Side-chain swaps in a nanobody against a polymerase beta-like protein

The target was a polymerase beta-like region protein from the Microgenomates group, possibly a single domain of it: MKSDALKIAKKFVVSIKTNGIPVTTAYLFGSYAKGNPHPGSDIDVCIVSSKLGKDFIDEYVKLSTVAGKIDDRIEPHPMSPADFAEKYNLLAHEVKTQGIPIIL

The starting binder was a nanobody: DVQLVESGGGLVQPGGSLRLSCAASESFFNFYIVAWYRQGPGEQRELVAVIALFRSPAYADSVKGRFTISRDNAKNMVYLLMSNLRPEDTAVYYCNRAYHGPWGQGTQVTVSS

Computed backbone of the complex, before any changes:
């Protein structure tokens, strides 16, 4: 389960890079990273990129379109490097403390 | 499994306002993203507003300044307040937590004289 989700997340990150979006870092997080998924759980993937963090709707739609070609459970979470580094960003904190880094 | 149920649609005149509701069977604490989408006649479904955990709300350019998404965690509700409605806002409106579905029945909004 966790191993399969990580393989799916890796495919997603590779596809994002192939689509011209540089990836500073990426994490699997949420229930699959914590090890307690259920059949309806999303595969939550945080994507940190210098080309992301400007227009959430456009970015979310673009990343979700890529995700659908791989696995419909993938839920992308675009972030800028500045937002990811920001001390009081609660999502970044959860991702860093409970997520699994995606190493290509 | 969490169900999201849309309500509050109806017939409204141009320039009018309407508030849509999205009710969850369970707490929104488990949802990183809740969004409103719409699909007009013969059109593809488009994302119009997003409320995400730890983020400011985001809006499509076509609705900025007219629509407001909000949430009430105590009531497990997400709302879409639509103001200054135009005929092109006519669509079935859906709320969802996952981009790829599954989708509910939605709630029809019709803007006409």

Residues are numbered sequentially along each chain, without an antibody numbering scheme. The target's site combined a helical face bearing Phe56, Ile57, Tyr60, Val61 and Ser64, a hydrophobic pair, Leu90 and Leu91, and strands and loops carrying Phe29, His77 and Pro78. Acidic residues were scattered across it, among them Asp42, Asp44, Asp72, Glu75 and Glu94. The nanobody met this surface with Tyr32 and Ile33 of CDR1, framework residue Leu47, Val50, Phe54, Arg55 and Ala58 of CDR2, and Arg97, Tyr99 and His100 of CDR3.

All structures and binding effects here came from a prediction model, so they are plausible guesses rather than measurements. Each mutant was made from the best design so far, called the baseline, and compared with it. Swaps always refer to nanobody residues.

Tyr32Gly was predicted to destabilize the complex severely. The tyrosine had rested against the target's Phe29, Asp44, His77, Leu91 and Glu94, and hydrogen-bonded to Glu94. With glycine, the model could not place the nanobody reliably, so there were no new contacts to read. Removing the whole side chain probably emptied a well-connected spot and may also have loosened CDR1.

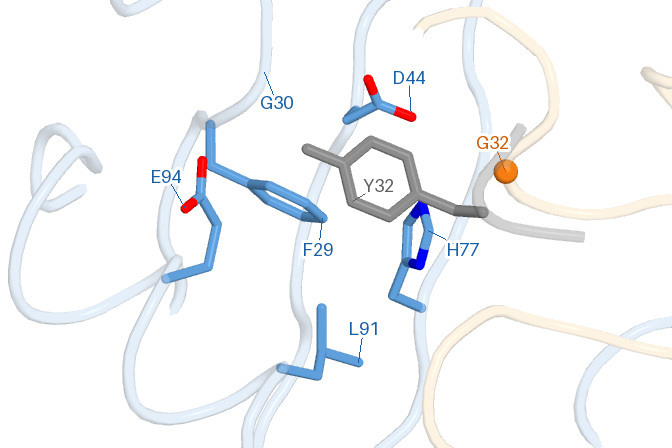
Tyr32Gly near the target's Phe29, Asp44, His77 and Glu94, with the old side chain gray, the new residue orange and target residues blue. The close-ups each come from a single predicted structure, whose polar contacts are dashed; the description keeps to bonds found in a majority of the models.

Ile33Arg was computed to be highly unfavorable. Isoleucine had packed against the rings of the target's Tyr60 and His77, whereas the mutant had no trustworthy bound arrangement. A long, charged side chain was presumably hard to accommodate where a compact hydrophobic one had sat, even with the target's Glu75 nearby.

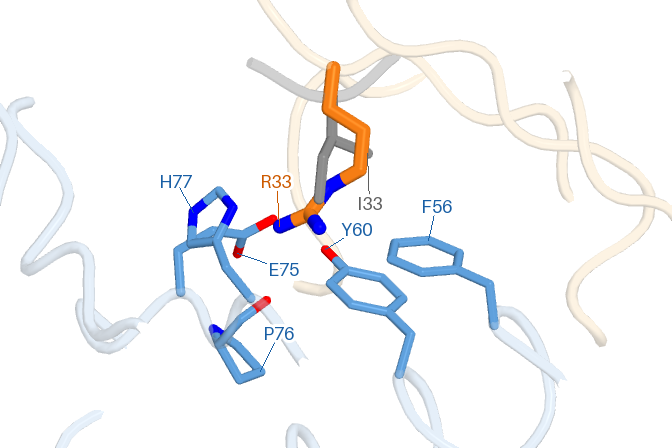
Ile33Arg, overlaid on the earlier design's pose, with the target's Phe56, Tyr60, Glu75 and His77.

Arg55Lys was predicted to be harmful. Arginine had both leaned on the target's Phe56 and hydrogen-bonded to the backbone of its Pro78. Lysine kept the bond but lost the ring contact. The charge was the same, so the difference may have lain in arginine's broad, flat guanidinium group, which suits an aromatic neighbor.

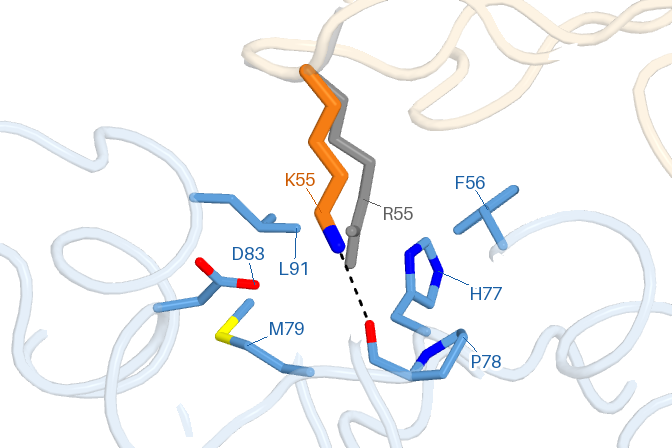
Arg55Lys beside the target's Phe56, His77 and Pro78.

For Arg55Lys/His100Tyr, the computed effect was unfavorable. This time lysine touched the target's Phe56 but missed the Pro78 backbone, again doing only part of arginine's job. Tyr100 preserved the histidine's hydrogen bond to the backbone of the target's Ser64 and its contacts with Gly68 and Asp72, and added packing on Ser64. The tyrosine did not rescue the lysine, though its own effect could not be separated.

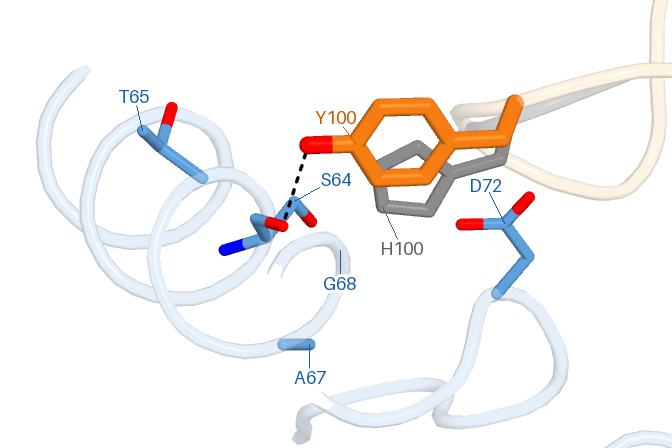
His100Tyr with the target's Ser64, Gly68 and Asp72.

Ile33Val/Tyr99Leu was predicted to be very harmful. Valine still reached the target's Tyr60 but traded His77 for Glu75. Tyr99 had lain across the target's Tyr60, Val61 and Ser64, and leucine touched only Ser64. Both side chains became smaller around the same helix, so thinner packing was a likely cause, with the share of each swap unknown.

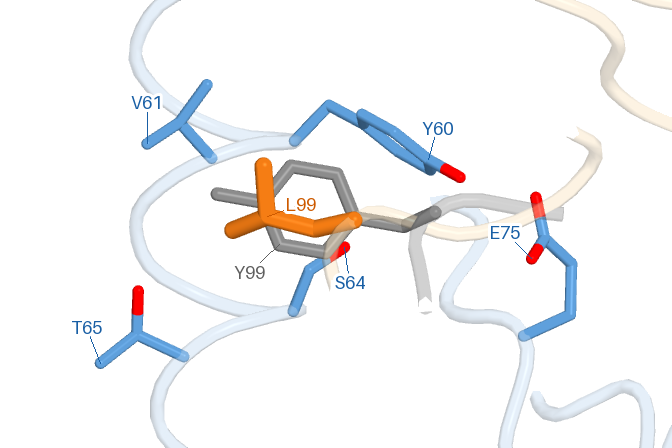
Tyr99Leu near the target's Tyr60, Val61 and Ser64.

Ala98Ser was predicted to stabilize the complex. Alanine had only grazed the target's Asp42, Tyr60 and Glu75, and serine was just as lightly engaged with Tyr60, Asp72 and Glu75. These contacts did not explain the gain, although a small hydroxyl might suit such acidic surroundings or influence the shape of CDR3. This mutant became the baseline, and Ser98 was carried forward.

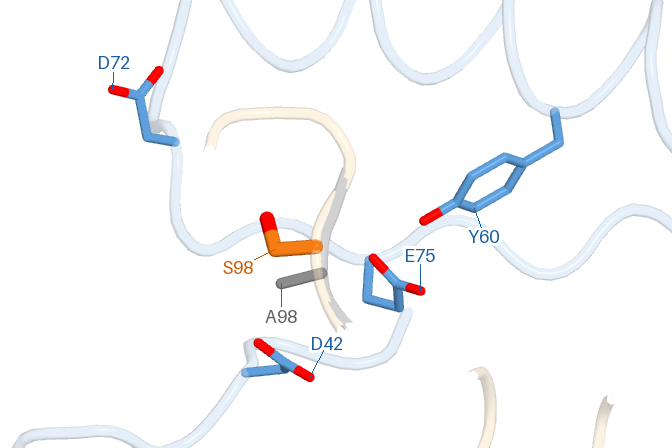
Ala98Ser among the target's Asp42, Tyr60, Asp72 and Glu75.

Ala58Trp/Tyr99Met came with a large predicted destabilization. Alanine had touched the target's Phe56 and Ile57, but the much larger tryptophan met only Ile57. Methionine held the target's Tyr60 and Val61 while letting go of Ser64. Elsewhere, the nanobody's Leu47 lost the target's Tyr60 and Val61, and its Tyr32 shifted from Gly30 to Leu91. Such distant changes suggested that the pair had altered how the whole nanobody sat.

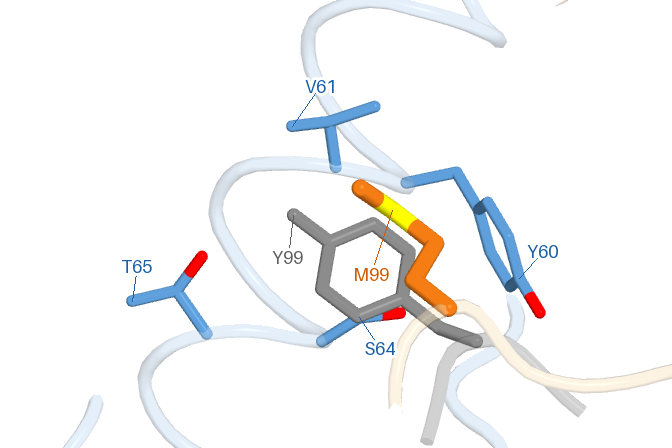
Tyr99Met against the target's Tyr60, Val61 and Ser64.

Phe54Arg/Arg97Leu was computed to be unfavorable. Phenylalanine had covered the target's Leu90 and Leu91, while arginine kept only Leu90 and formed a salt bridge with Glu94. At position 97, leucine could make neither the old salt bridge to the target's Asp42 nor the hydrogen bond to the Gly40 backbone, and merely brushed Asp42 and Glu75. The new ion pair apparently did not repay the combined losses.

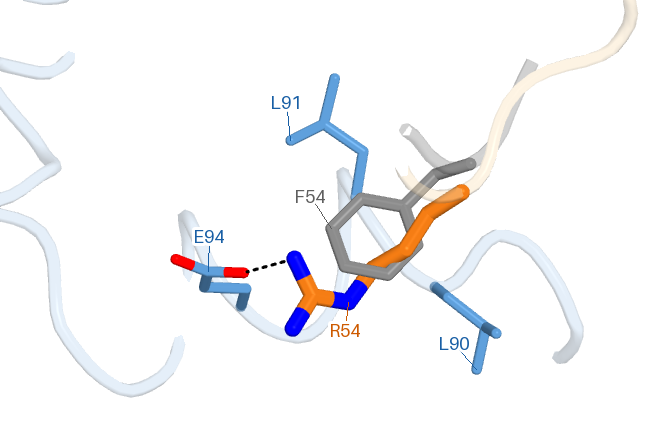
Phe54Arg beside the target's Leu90, Leu91 and Glu94.

The model predicted Tyr59Phe/His100Thr to be harmful. Position 59 hardly reached the target's Ile57 with either ring. Threonine at 100 lost the hydrogen bond to the backbone of the target's Ser64 and made only glancing contact with Ser64, Gly68 and Asp72. Its short side chain was the more obvious suspect, but neither swap was tested alone.

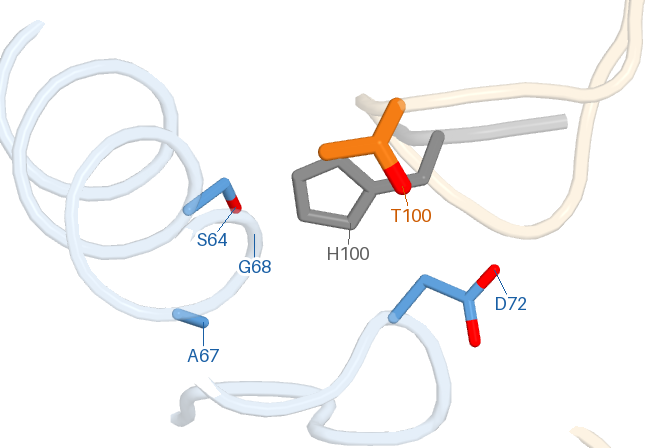
His100Thr near the target's Ser64, Gly68 and Asp72.

Ala58His/Tyr99His was predicted to destabilize the complex. His58 still touched the target's Phe56 and Ile57, and His99 still touched Tyr60, Val61 and Ser64, so the contacts offered no explanation. Polar imidazole rings may simply have been poorer partners for this largely hydrophobic face.

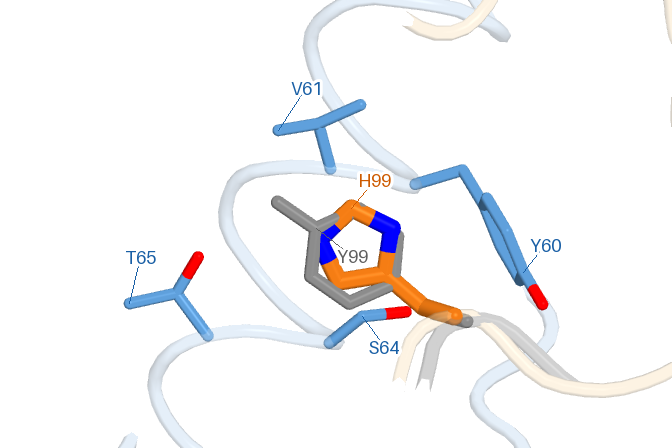
Tyr99His with the target's Tyr60, Val61 and Ser64.

Tyr99Leu, on its own, was computed to be unfavorable. As before, leucine retained the target's Ser64 and lost Tyr60 and Val61. With no accompanying swap, the cost could now be assigned to position 99. Hydrophobicity alone was evidently insufficient, and tyrosine's long, flat ring probably covered the helix better.

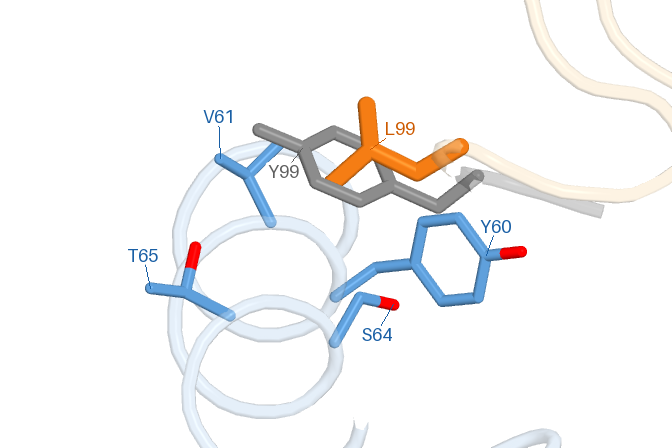
Tyr99Leu beside the target's Tyr60, Val61 and Ser64.

Phe54Tyr/His100Asn was predicted to be helpful. Tyrosine kept the ring contacts with the target's Leu90 and Leu91 and added a hydrogen bond to Glu94. Asparagine maintained the bond to the backbone of the target's Ser64 and the contact with Asp72, while giving up Gly68. The nanobody's Ala58 also slipped off the target's Phe56. Adding a polar bond while keeping the leucines covered was an appealing explanation, but the credit belonged to the pair. Both swaps joined Ser98 in the new baseline.

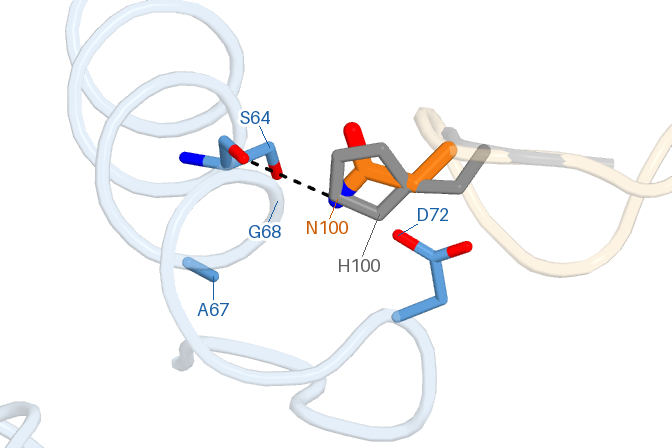
His100Asn near the target's Ser64, Gly68 and Asp72.

Ile33Leu/Ala58Ser was predicted to be harmless, with no clear gain. Isoleucine had by now been touching the target's Tyr60, Glu75 and His77, and leucine sat against Phe56 and Tyr60 instead. Serine at 58 kept the target's Ile57 and regained Phe56. These modest changes seemed to exchange one adequate fit for another, and the baseline was retained.

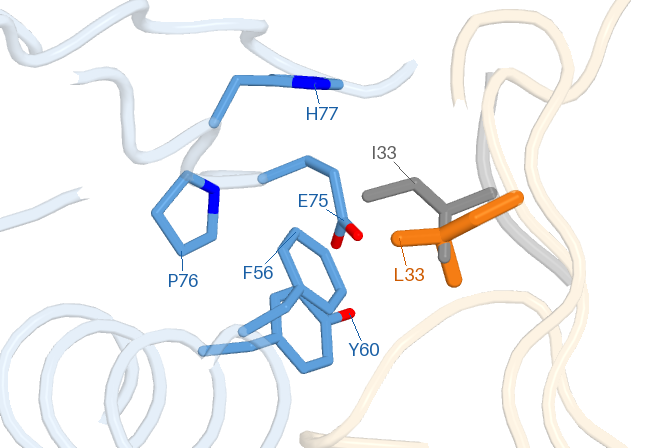
Ile33Leu among the target's Phe56, Tyr60, Glu75 and His77.

Tyr54Val was computed to be strongly unfavorable. Valine reached the target's Leu90 but lost both Leu91 and the hydrogen bond to Glu94, and the nanobody's Ile33 lost its contact with the target's Glu75. A short, branched side chain presumably could not span this patch. Because ring and hydroxyl disappeared together, the result did not reveal the value of the hydroxyl alone.

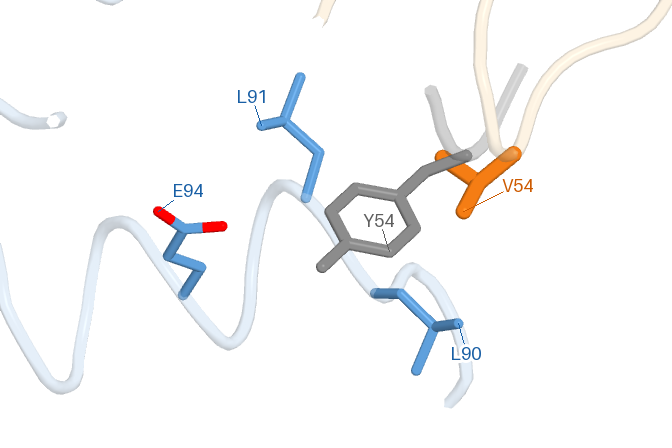
Tyr54Val with the target's Leu90, Leu91 and Glu94.

Tyr32Lys/Ile33Leu left the predicted stability of the complex about the same. Lysine stayed against the target's Phe29, Asp44 and His77 and formed a salt bridge with Asp44, while the tyrosine's contacts with Gly30 and Glu94, hydrogen bond included, were lost. Leu33 again exchanged the target's Glu75 and His77 for Phe56 while holding Tyr60. Gains and losses appeared to balance, and neither swap was adopted.

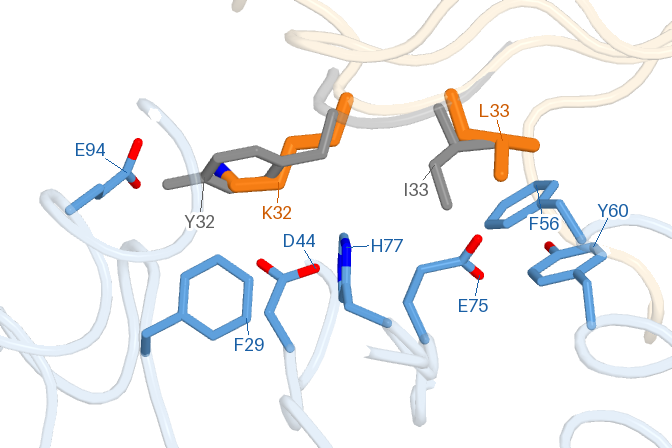
Tyr32Lys/Ile33Leu with the target's Phe29, Asp44, Phe56, Tyr60 and His77.

Tyr32Lys alone was computed to be neutral. It made the same packing contacts and the same salt bridge to the target's Asp44, although the nanobody's Asn100 lost touch with the target's Asp72. Unlike glycine, lysine offered a long carbon chain to fill the space and a tip suited to an acid, which probably let it stand in for tyrosine. The baseline kept Tyr32.

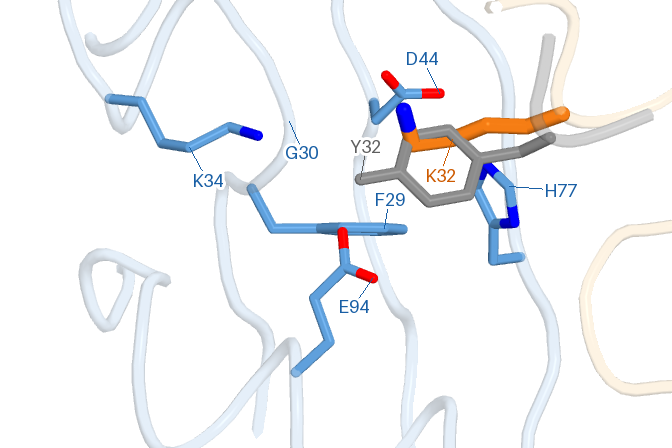
Tyr32Lys near the target's Phe29, Asp44, His77 and Glu94.

Tyr99Val was predicted to be harmful. Like leucine, valine touched the target's Ser64 but not Tyr60 or Val61, and the neighboring Asn100 lost its contact with the target's Asp72. This supported the inference that a branched aliphatic side chain covered too little of the helix, and the baseline stood.

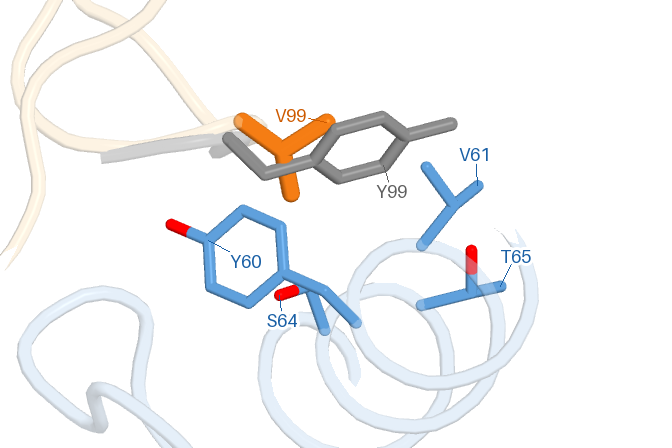
Tyr99Val against the target's Tyr60, Val61 and Ser64.

The best design overall carried Phe54Tyr/Ala98Ser/His100Asn. It was predicted to form a far more stable complex than the starting nanobody, and its interface was modelled with confidence.

Its sequence was: DVQLVESGGGLVQPGGSLRLSCAASESFFNFYIVAWYRQGPGEQRELVAVIALYRSPAYADSVKGRFTISRDNAKNMVYLLMSNLRPEDTAVYYCNRSYNGPWGQGTQVTVSS

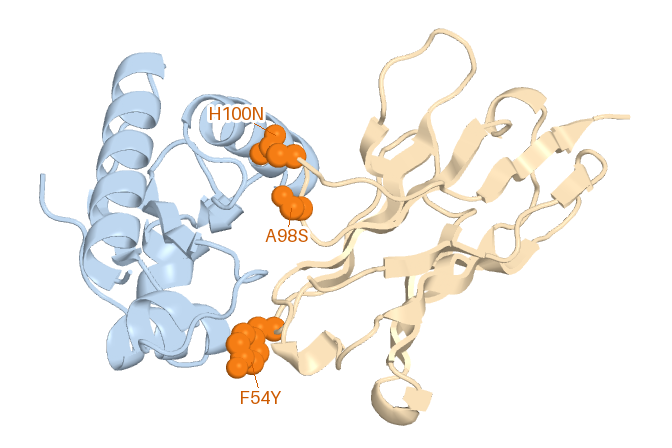
The whole final complex, with the target pale blue, the nanobody pale orange and the side chains of Phe54Tyr/Ala98Ser/His100Asn as orange spheres.

Taken together, the predictions favored a binder that covered the target's hydrophobic patches while pairing with the polar groups beside them. Tyrosine was preferred at nanobody position 99, across the target's Tyr60, Val61 and Ser64. Position 54 favored an aromatic ring over the target's Leu90 and Leu91, with tyrosine also reaching Glu94. Position 32 called for a long side chain against the target's Phe29 and His77, either tyrosine bonding to Glu94 or lysine pairing with Asp44. Position 33 suited isoleucine or leucine against the target's Tyr60. The nanobody's Leu47 and Val50, never varied, completed the packing around the target's Ile57.

Among the polar contacts, the predictions favored arginine at 55, which engaged the target's Phe56 and Pro78 backbone together, and a small serine at 98. The best design also kept Arg97 for the target's Asp42 and Gly40, a side chain at 100 able to hydrogen-bond to the target's Ser64 backbone, and a small residue at 58, though those positions were only ever changed in pairs. The clearest things to avoid were glycine at 32, arginine at 33, valine at 54, lysine at 55, and leucine or valine at 99. Although the site was rich in acids, no mutant that added a positive charge was predicted to improve on its baseline.